Design review of a minibinder against a Pseudomonas DUF3775 domain-containing protein

This site on the Pseudomonas DUF3775 domain-containing protein posed a mixed chemical problem. Exposed hydrophobic side chains ran along a loop and a helix, while neighbouring helices carried acidic and basic groups. A binder had to cover the greasy surface without leaving polar groups stripped of water and unpartnered.

Target sequence: MTYVLKQLSAAEIRRIGDLSRAMIEDGPSVVRIGELDLDRVFNRTPEEAALADGISALSREKKLELIALTYFGRGDASDEEPEAGIARLRRIFERDSDEEIADKIVGKSPALASYLDNALAKIEA

Starting binder sequence: SEEEDKETEQQLKDIEKVLKLLEKMLKEAKETKDKKKKRKIKRNIFKLLAILKRAFIAIAAKGELPKEIQKLYDKNLARYNKIKEELKKMR

The two are predicted to dock like this:
């Protein structure tokens, strides 16, 4: 069960995962739910911006491989051979713009690192 | 203590208000046709769910709760879990 990376290096994939992990703020201080500032909660953090910038800087071909690997790591091709599954997942997004692809990857950001770790583990086995 | 119990009860009432907001946001995300707006709403739901998770953990760490407070905790947690599952089902 193998897939050979075509555009991204494993190091590039791990760097994106690291940016995603950096978005997750460590925990609470004591959280007073009644005092939540929703505008602050919903504002884009510097860590979110760094992830978005890191993904945007990738070439289109790297973005396409990254989104395919993200969904592969989520389990969307569990009953397919890796090469065929990743190719199919890539094809789903080939009509999307660079911005749409980048937005979809960033949109997985709470779990993005986990999905990419899973994808790397599967292709390196 | 009785004062700690009243504070916990108030936290759970505040959590309930956030859960109601989350249910509205989830409905909006299901109904929106604009893919970029939908992703933004889902991301914001995730952020609030993470905050609520920490609040539930903090309340549970206090140990055994009075029965009425435990009922409110359980009800809120069930609503939280339902929202989490519905969000996972969305594309």
């Amino acid at each position: 069960m193998t897939y050979v990376l075509k555009q991204l290096s494993a190091a590039e994939i791990r760097r994106i995962g690291d940016l995603s992990r950096a978005m997750i703020e460590d925990g609470p201080s004591v959280v007073r739910i009644g005092e939540l500032d929703l505008d602050r909660v919903f504002n884009r953090t510097p860590e979110e911006a760094a992830l978005a910038d890191g993904i945007s800087a990738l070439s289109r071909e790297k973005k396409l491989e990254l989104i395919a690997l993200t969904y592969f790591g989520r389990g969307d091709a569990s009953d397919e051979e890796p090469e065929a599954g990743i190719a199919r997942l890539r094809r789903i997004f080939e009509r999307d713009s660079d911005e749409e692809i980048a937005d979809k990857i960033v949109g997985k950001s709470p779990a993005l690192a986990s999905y990419l770790d899973n994808a790397l583990a599967k292709i390196e086995a | 203590s009785e004062e700690e119990d009243k504070e916990t009860e108030q936290q759970l009432k505040d959590i309930e208000k956030v859960l109601k907001l989350l249910e509205k946001m989830l409905k909006e995300a299901k109904e929106t046709k604009d893919k970029k707006k939908k992703r933004k709403i889902k991301r914001n739901i995730f952020k609030l769910l993470a905050i609520l998770k920490r609040a539930f953990i903090a309340i549970a760490a206090k140990g055994e709760l009075p029965k009425e407070i435990q009922k409110l905790y359980d009800k809120n947690l069930a609503r939280y879990n339902k929202i989490k599952e519905e969000l996972k089902k969305m594309r």

All structures and binding effects described here were computed, and none was measured.

The starting binder had 91 residues and three helices. Its Ile15 and Ala55 lay against target Ile33, and its Met25, Asn44 and Leu48 gathered around target Phe42. Binder Lys36, Arg39 and Lys47 paired with target Glu99, Asp103 and Glu48, respectively. Each mutant was made from the running best, initially this design, and only improvements were carried forward.

The first mutant had alanine in place of Leu21, which touched target Leu38, and aspartate in place of Arg39, the partner of target Asp103. Against the running best, the pair likely lost on binding. No reliable bound structure emerged. Repulsion between the aspartates was a plausible cause, though the two mutations were not separated.

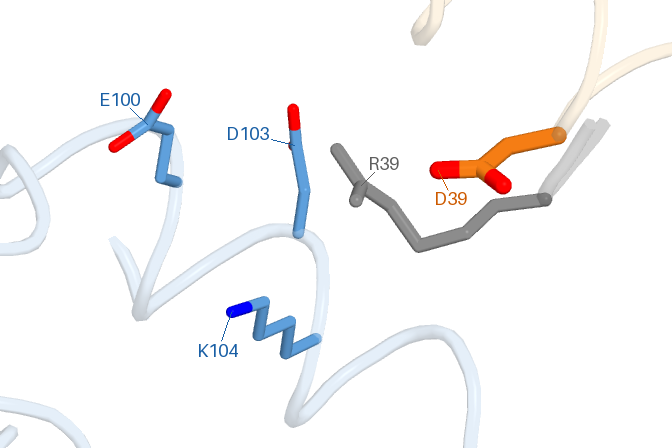
Aspartate in place of binder Arg39 is shown near target Glu100, Asp103 and Lys104, with the old side chain gray, the new one orange and target residues blue. Dashes in these pictures mark polar contacts in a single prediction; the discussion ignores those that don't recur across predictions.

Next came isoleucine in place of Leu48, which rested on target Phe42. Predicted binding after this mutation was about the same. Isoleucine kept that contact and also reached target Leu38 and Val41, suggesting that either hydrophobic isomer could fill the space.

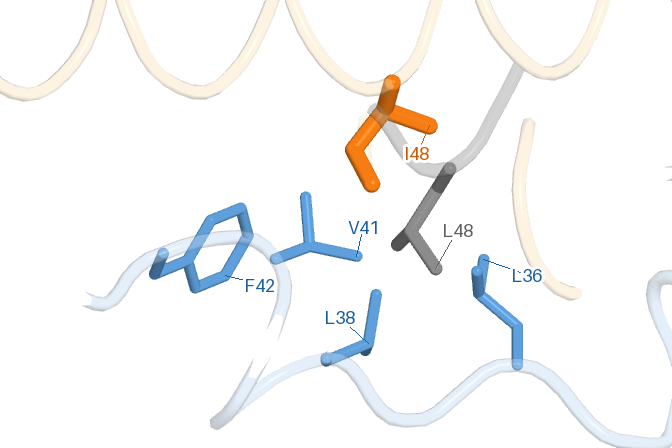
Isoleucine in place of binder Leu48 is shown with target Leu36, Leu38, Val41 and Phe42.

Asparagine in place of Phe46 removed a ring that lay against target Pro110. Bearing this substitution, the binder was predicted to bind more strongly, and it became the running best. Asn46 still touched the proline and added a hydrogen bond to the backbone of target Gly107. Binder Arg39 and Arg43 also gained salt bridges to target Glu100 and Glu48, respectively. A small amide probably suited the exposed backbone better than a bulky ring.

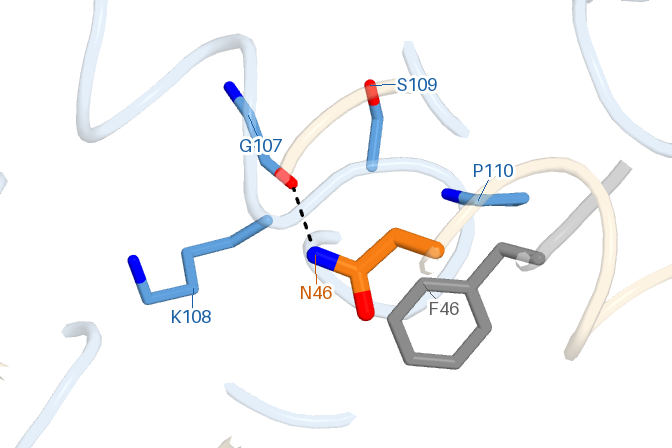
Asparagine in place of binder Phe46 is shown beside target Gly107, Lys108, Ser109 and Pro110.

Phenylalanine in place of Leu21, the neighbour of target Leu38, came with glutamine in place of Arg91. That terminal arginine had touched target Phe93 and paired with Asp96, but sat near the target's positive Lys104. This variant was predicted to perform on par with the running best. Phe21 reached target Leu38 and Phe42, while Gln91 moved to target Tyr71. Relief of repulsion may have offset the lost salt bridge.

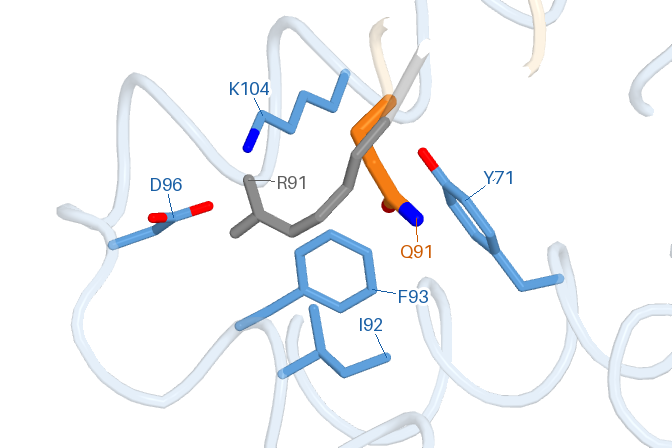
Glutamine in place of binder Arg91 is shown with target Tyr71, Phe93, Asp96 and Lys104.

Glutamate in place of Lys88 reversed the charge of a side chain resting on target Arg74. Against the running best, it likely lost on binding. Glu88 found no lasting partner, and binder Arg43 left target Gly107. The salt bridge that opposite charges might suggest never appeared, so the mutation seemingly gave up packing for no return.

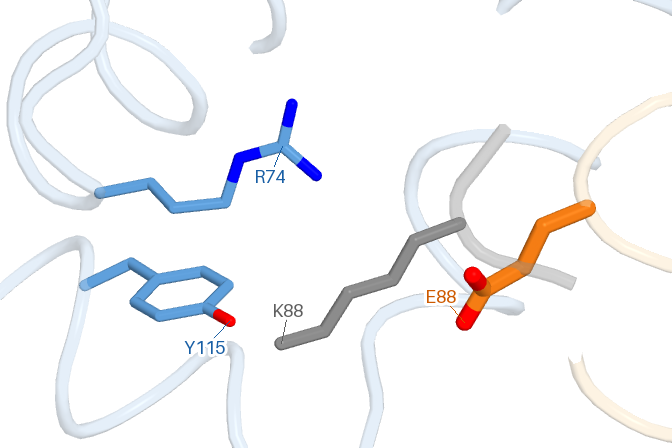
Glutamate in place of binder Lys88 is shown near target Arg74 and Tyr115.

Another mutant combined phenylalanine in place of Gln11, which hydrogen-bonded to the backbone of target Val31, with threonine in place of Ile51, which touched target Leu36 and Val41. Predicted binding after these mutations was far weaker, and the complex could not be modelled with confidence. A phenyl ring cannot replace that hydrogen bond, and threonine offers less hydrophobic surface, so either could have been responsible.

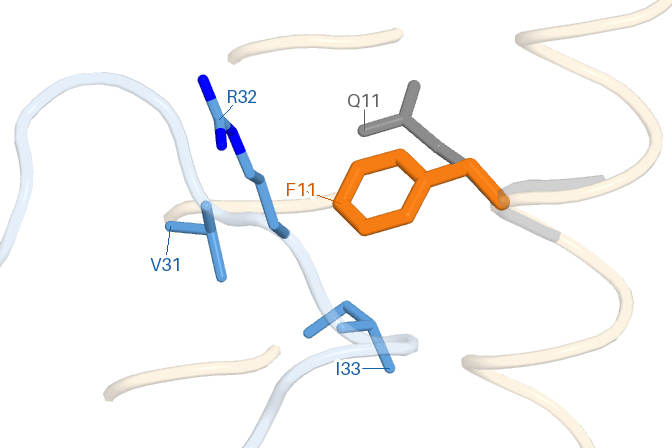
Phenylalanine in place of binder Gln11 is shown near target Val31, Arg32 and Ile33, with the mutant laid onto the earlier design's pose.

Tyrosine in place of Lys47 was paired with valine in place of Ala50. The lysine had engaged the target's Val41, Glu48 and Phe42 backbone, and the alanine had touched target Pro110. Bearing both substitutions, the binder was expected to bind far less strongly. Its placement was uncertain, leaving the lost charge and crowding at the proline as possible explanations.

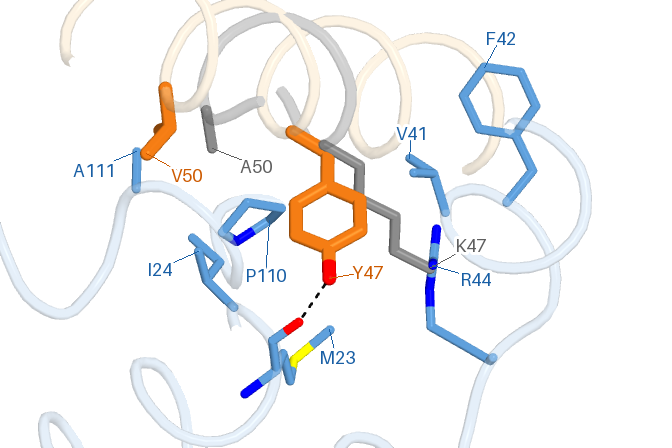
Tyrosine in place of binder Lys47 and valine in place of Ala50 are shown with target residues including Val41, Phe42, Arg44 and Pro110.

Valine in place of Leu21 shortened the side chain facing target Leu38. This variant performed on par with the running best in the predictions. Val21 only grazed that leucine, which binder Leu48 now touched as well. Together with the phenylalanine result, this suggested a tolerant position.

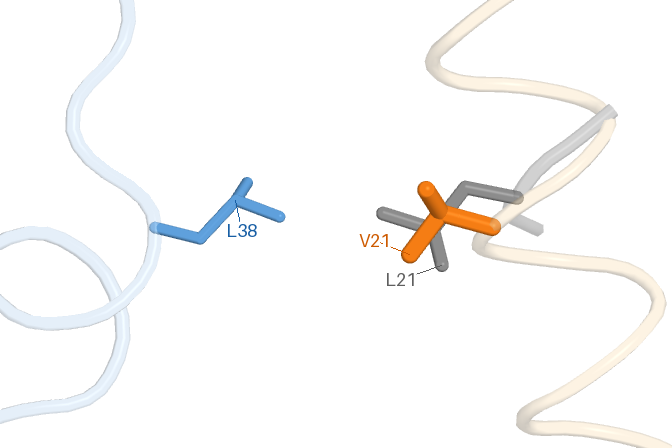
Valine in place of binder Leu21 is shown opposite target Leu38.

Lysine in place of Arg39 kept the charge of a residue that bridged target Glu100 and Asp103 and lay along target Lys104. Against the running best, it likely lost on binding by a wide margin. No dependable pose was found. Charge alone was apparently insufficient, perhaps because arginine's broad guanidinium group can engage two carboxylates more readily than lysine's amine.

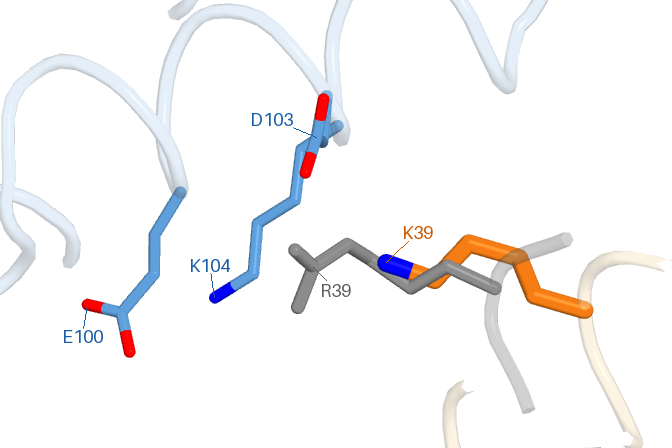
Lysine in place of binder Arg39 is shown with target Glu100, Asp103 and Lys104.

Threonine in place of Asp14 came with glutamate in place of Lys88, the neighbour of target Arg74. The aspartate had touched target Ile33 and Gly34, hydrogen-bonding to the glycine's backbone. Computed binding after the pair was far weaker, with no trustworthy structure to inspect. Glu88 had been unfavorable alone, and the larger loss hinted that branched threonine fitted poorly against the loop.

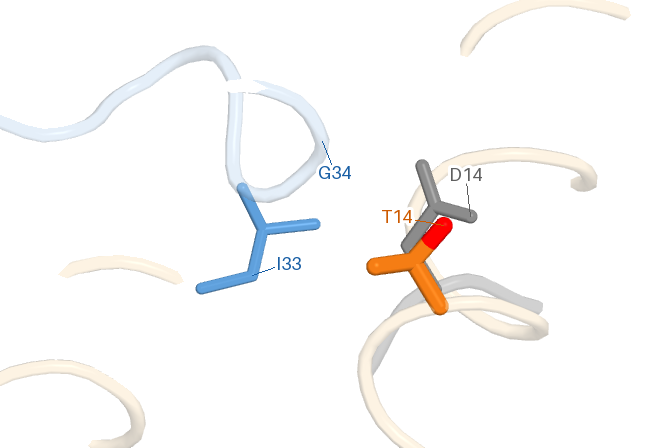
Threonine in place of binder Asp14 is shown beside target Ile33 and Gly34.

Aspartate in place of Arg91 reversed the side-chain charge near target Phe93, Asp96 and Lys104. Bearing this substitution, the binder was predicted to bind more strongly, and Asp91 joined Asn46 in the running best. The aspartate hydrogen-bonded to target Tyr71 and formed salt bridges with target Arg74 and Lys108. An acid probably suited this basic patch, where neutral glutamine had brought no evident gain.

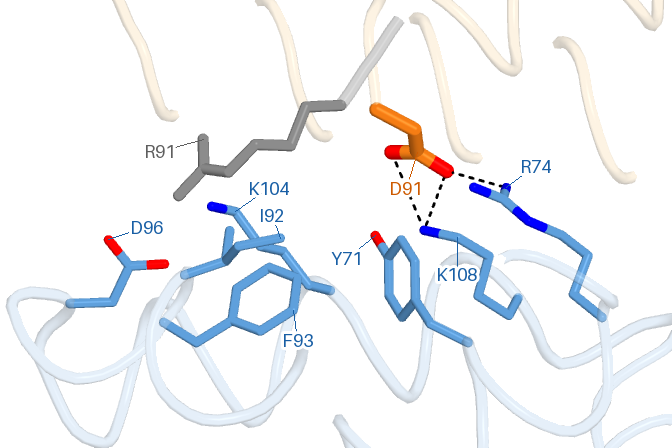
Aspartate in place of binder Arg91 is shown among target residues including Tyr71, Arg74, Asp96, Lys104 and Lys108.

Arginine in place of Lys38 altered a position with no persistent target contact. The variant was predicted to perform on par with the running best. Arg38 found no partner either, which probably explained the tie, although binder Asp91 lost its hydrogen bond to target Tyr71.

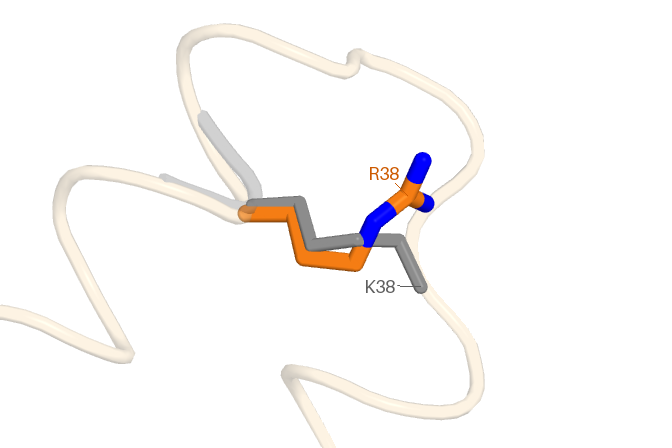
Arginine in place of binder Lys38 is shown with no target residue close enough to draw.

Tryptophan in place of Asp14 changed the residue lying against target Ile33 and Gly34. Modelled binding after this mutation was far weaker. Trp14 reached target Val31, Ile33 and Leu36, but binder Ile15 and Ala55 both lost hold of that isoleucine. Despite new contacts elsewhere, the large ring seemed to displace packing worth more than it supplied.

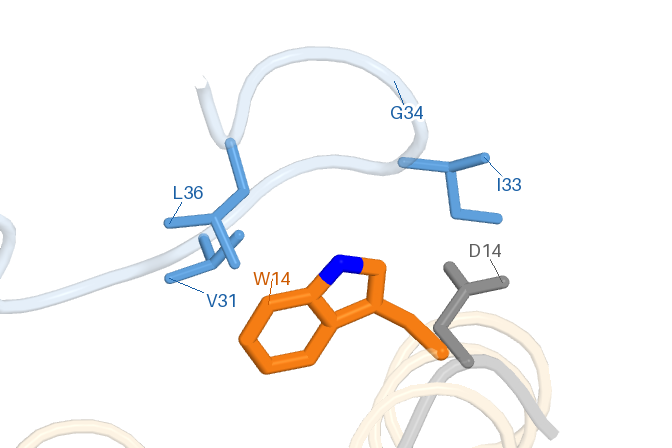
Tryptophan in place of binder Asp14 is shown with target Val31, Ile33, Gly34 and Leu36.

Leucine in place of Asn44 swapped an amide touching target Phe42 for a hydrocarbon. Bearing this substitution, the binder was expected to bind far less strongly, and it could not be placed reliably. The contacts did not explain this, since leucine ordinarily suits an aromatic neighbour.

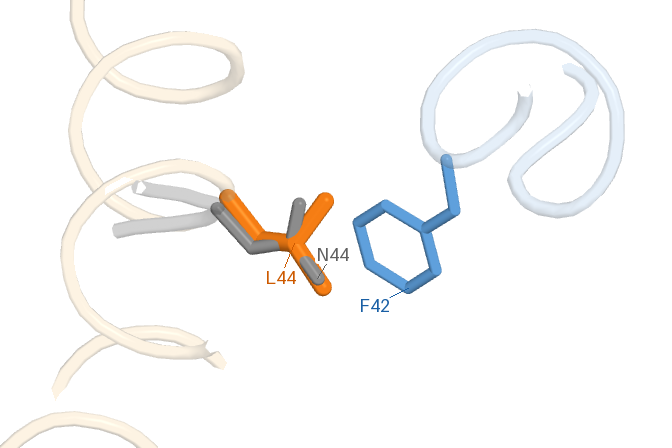
Leucine in place of binder Asn44 is shown next to target Phe42.

Glycine in place of Asp14, beside target Ile33 and Gly34, came with alanine in place of Lys42, which had no stable target contact. The variant was predicted to perform better than the running best, and both mutations were kept. Gly14 only brushed the loop, and Ala42 stayed out of contact. Binder Gln11 gained packing and a hydrogen bond to the backbone at target Ile33. Binder Asp91 gained a backbone hydrogen bond to target Lys108 but lost its contacts with target Arg74 and a hydrogen bond to Tyr71. Removing the side chain at position 14 may have let the loop settle, consistent with the threonine and tryptophan results, but neither mutation was tested alone.

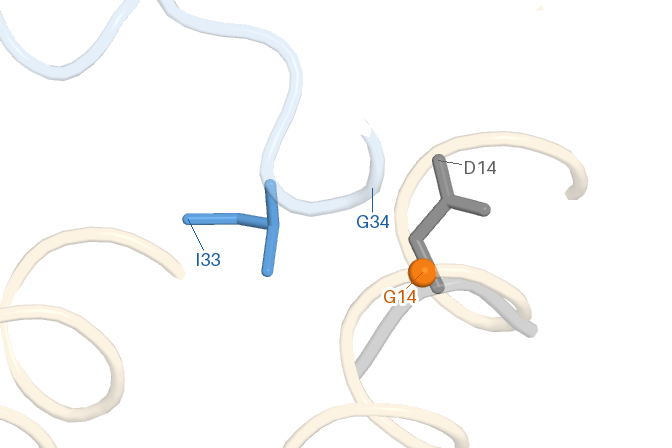
Glycine in place of binder Asp14 is shown beside target Ile33 and Gly34.

Alanine in place of Lys88 trimmed the side chain resting on target Arg74. Against the running best, it likely tied on binding and was not kept. Ala88 hydrogen-bonded to that arginine through its backbone. Lysine thus seemed dispensable in this design, so the earlier loss may have reflected glutamate itself or the different background.

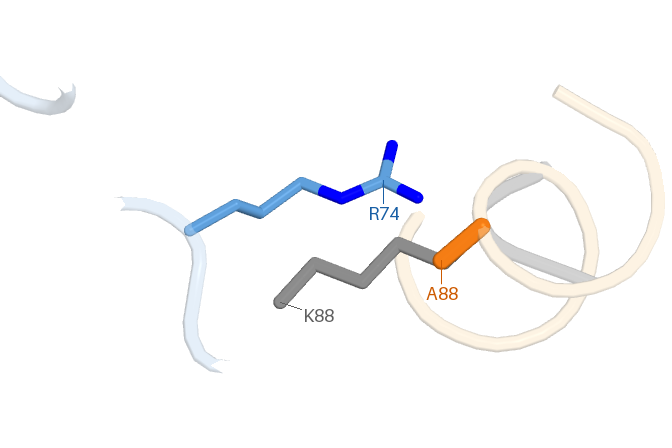
Alanine in place of binder Lys88 is shown near target Arg74.

The best design overall carried glycine in place of Asp14, alanine in place of Lys42, asparagine in place of Phe46 and aspartate in place of Arg91. It was predicted to bind far better than the starting design, with a confidently modelled interface.

Final binder sequence: SEEEDKETEQQLKGIEKVLKLLEKMLKEAKETKDKKKKRKIARNINKLLAILKRAFIAIAAKGELPKEIQKLYDKNLARYNKIKEELKKMD

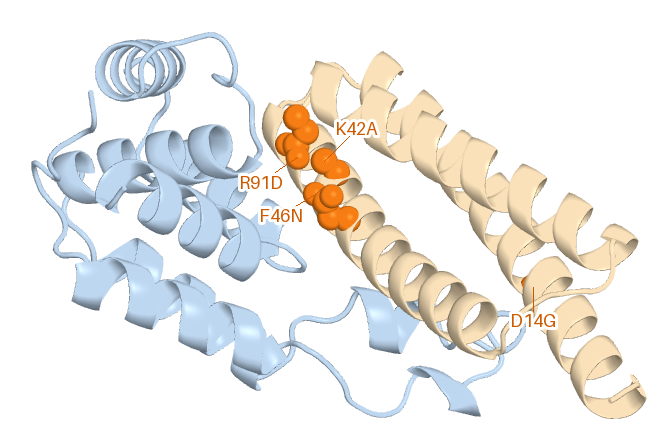
The whole final complex is shown with the target pale blue, the binder pale orange and the side chains that differ from the start as orange spheres.

The predictions favored a hydrophobic centre, with binder Ile15, Val18 and Ala55 on target Ile33, binder Met25 and Leu48 on target Phe42, and binder Ile51 on target Leu36 and Val41. Around it they favored arginine at binder position 39 for target Glu100 and Asp103, basic residues at 43 and 47 for target Glu48, and an acid at 91 near target Lys108. Amides at binder positions 11 and 46 satisfied exposed target backbone, and the best design left room for the target loop with glycine at 14. Binder positions 21, 38 and 48 tolerated conservative changes. The predictions argued against bulk at 14, lysine at 39, leucine at 44 and glutamate at 88. On the evidence of paired mutations only, they also discouraged disturbing binder Gln11, Lys47, Ala50 and Ile51.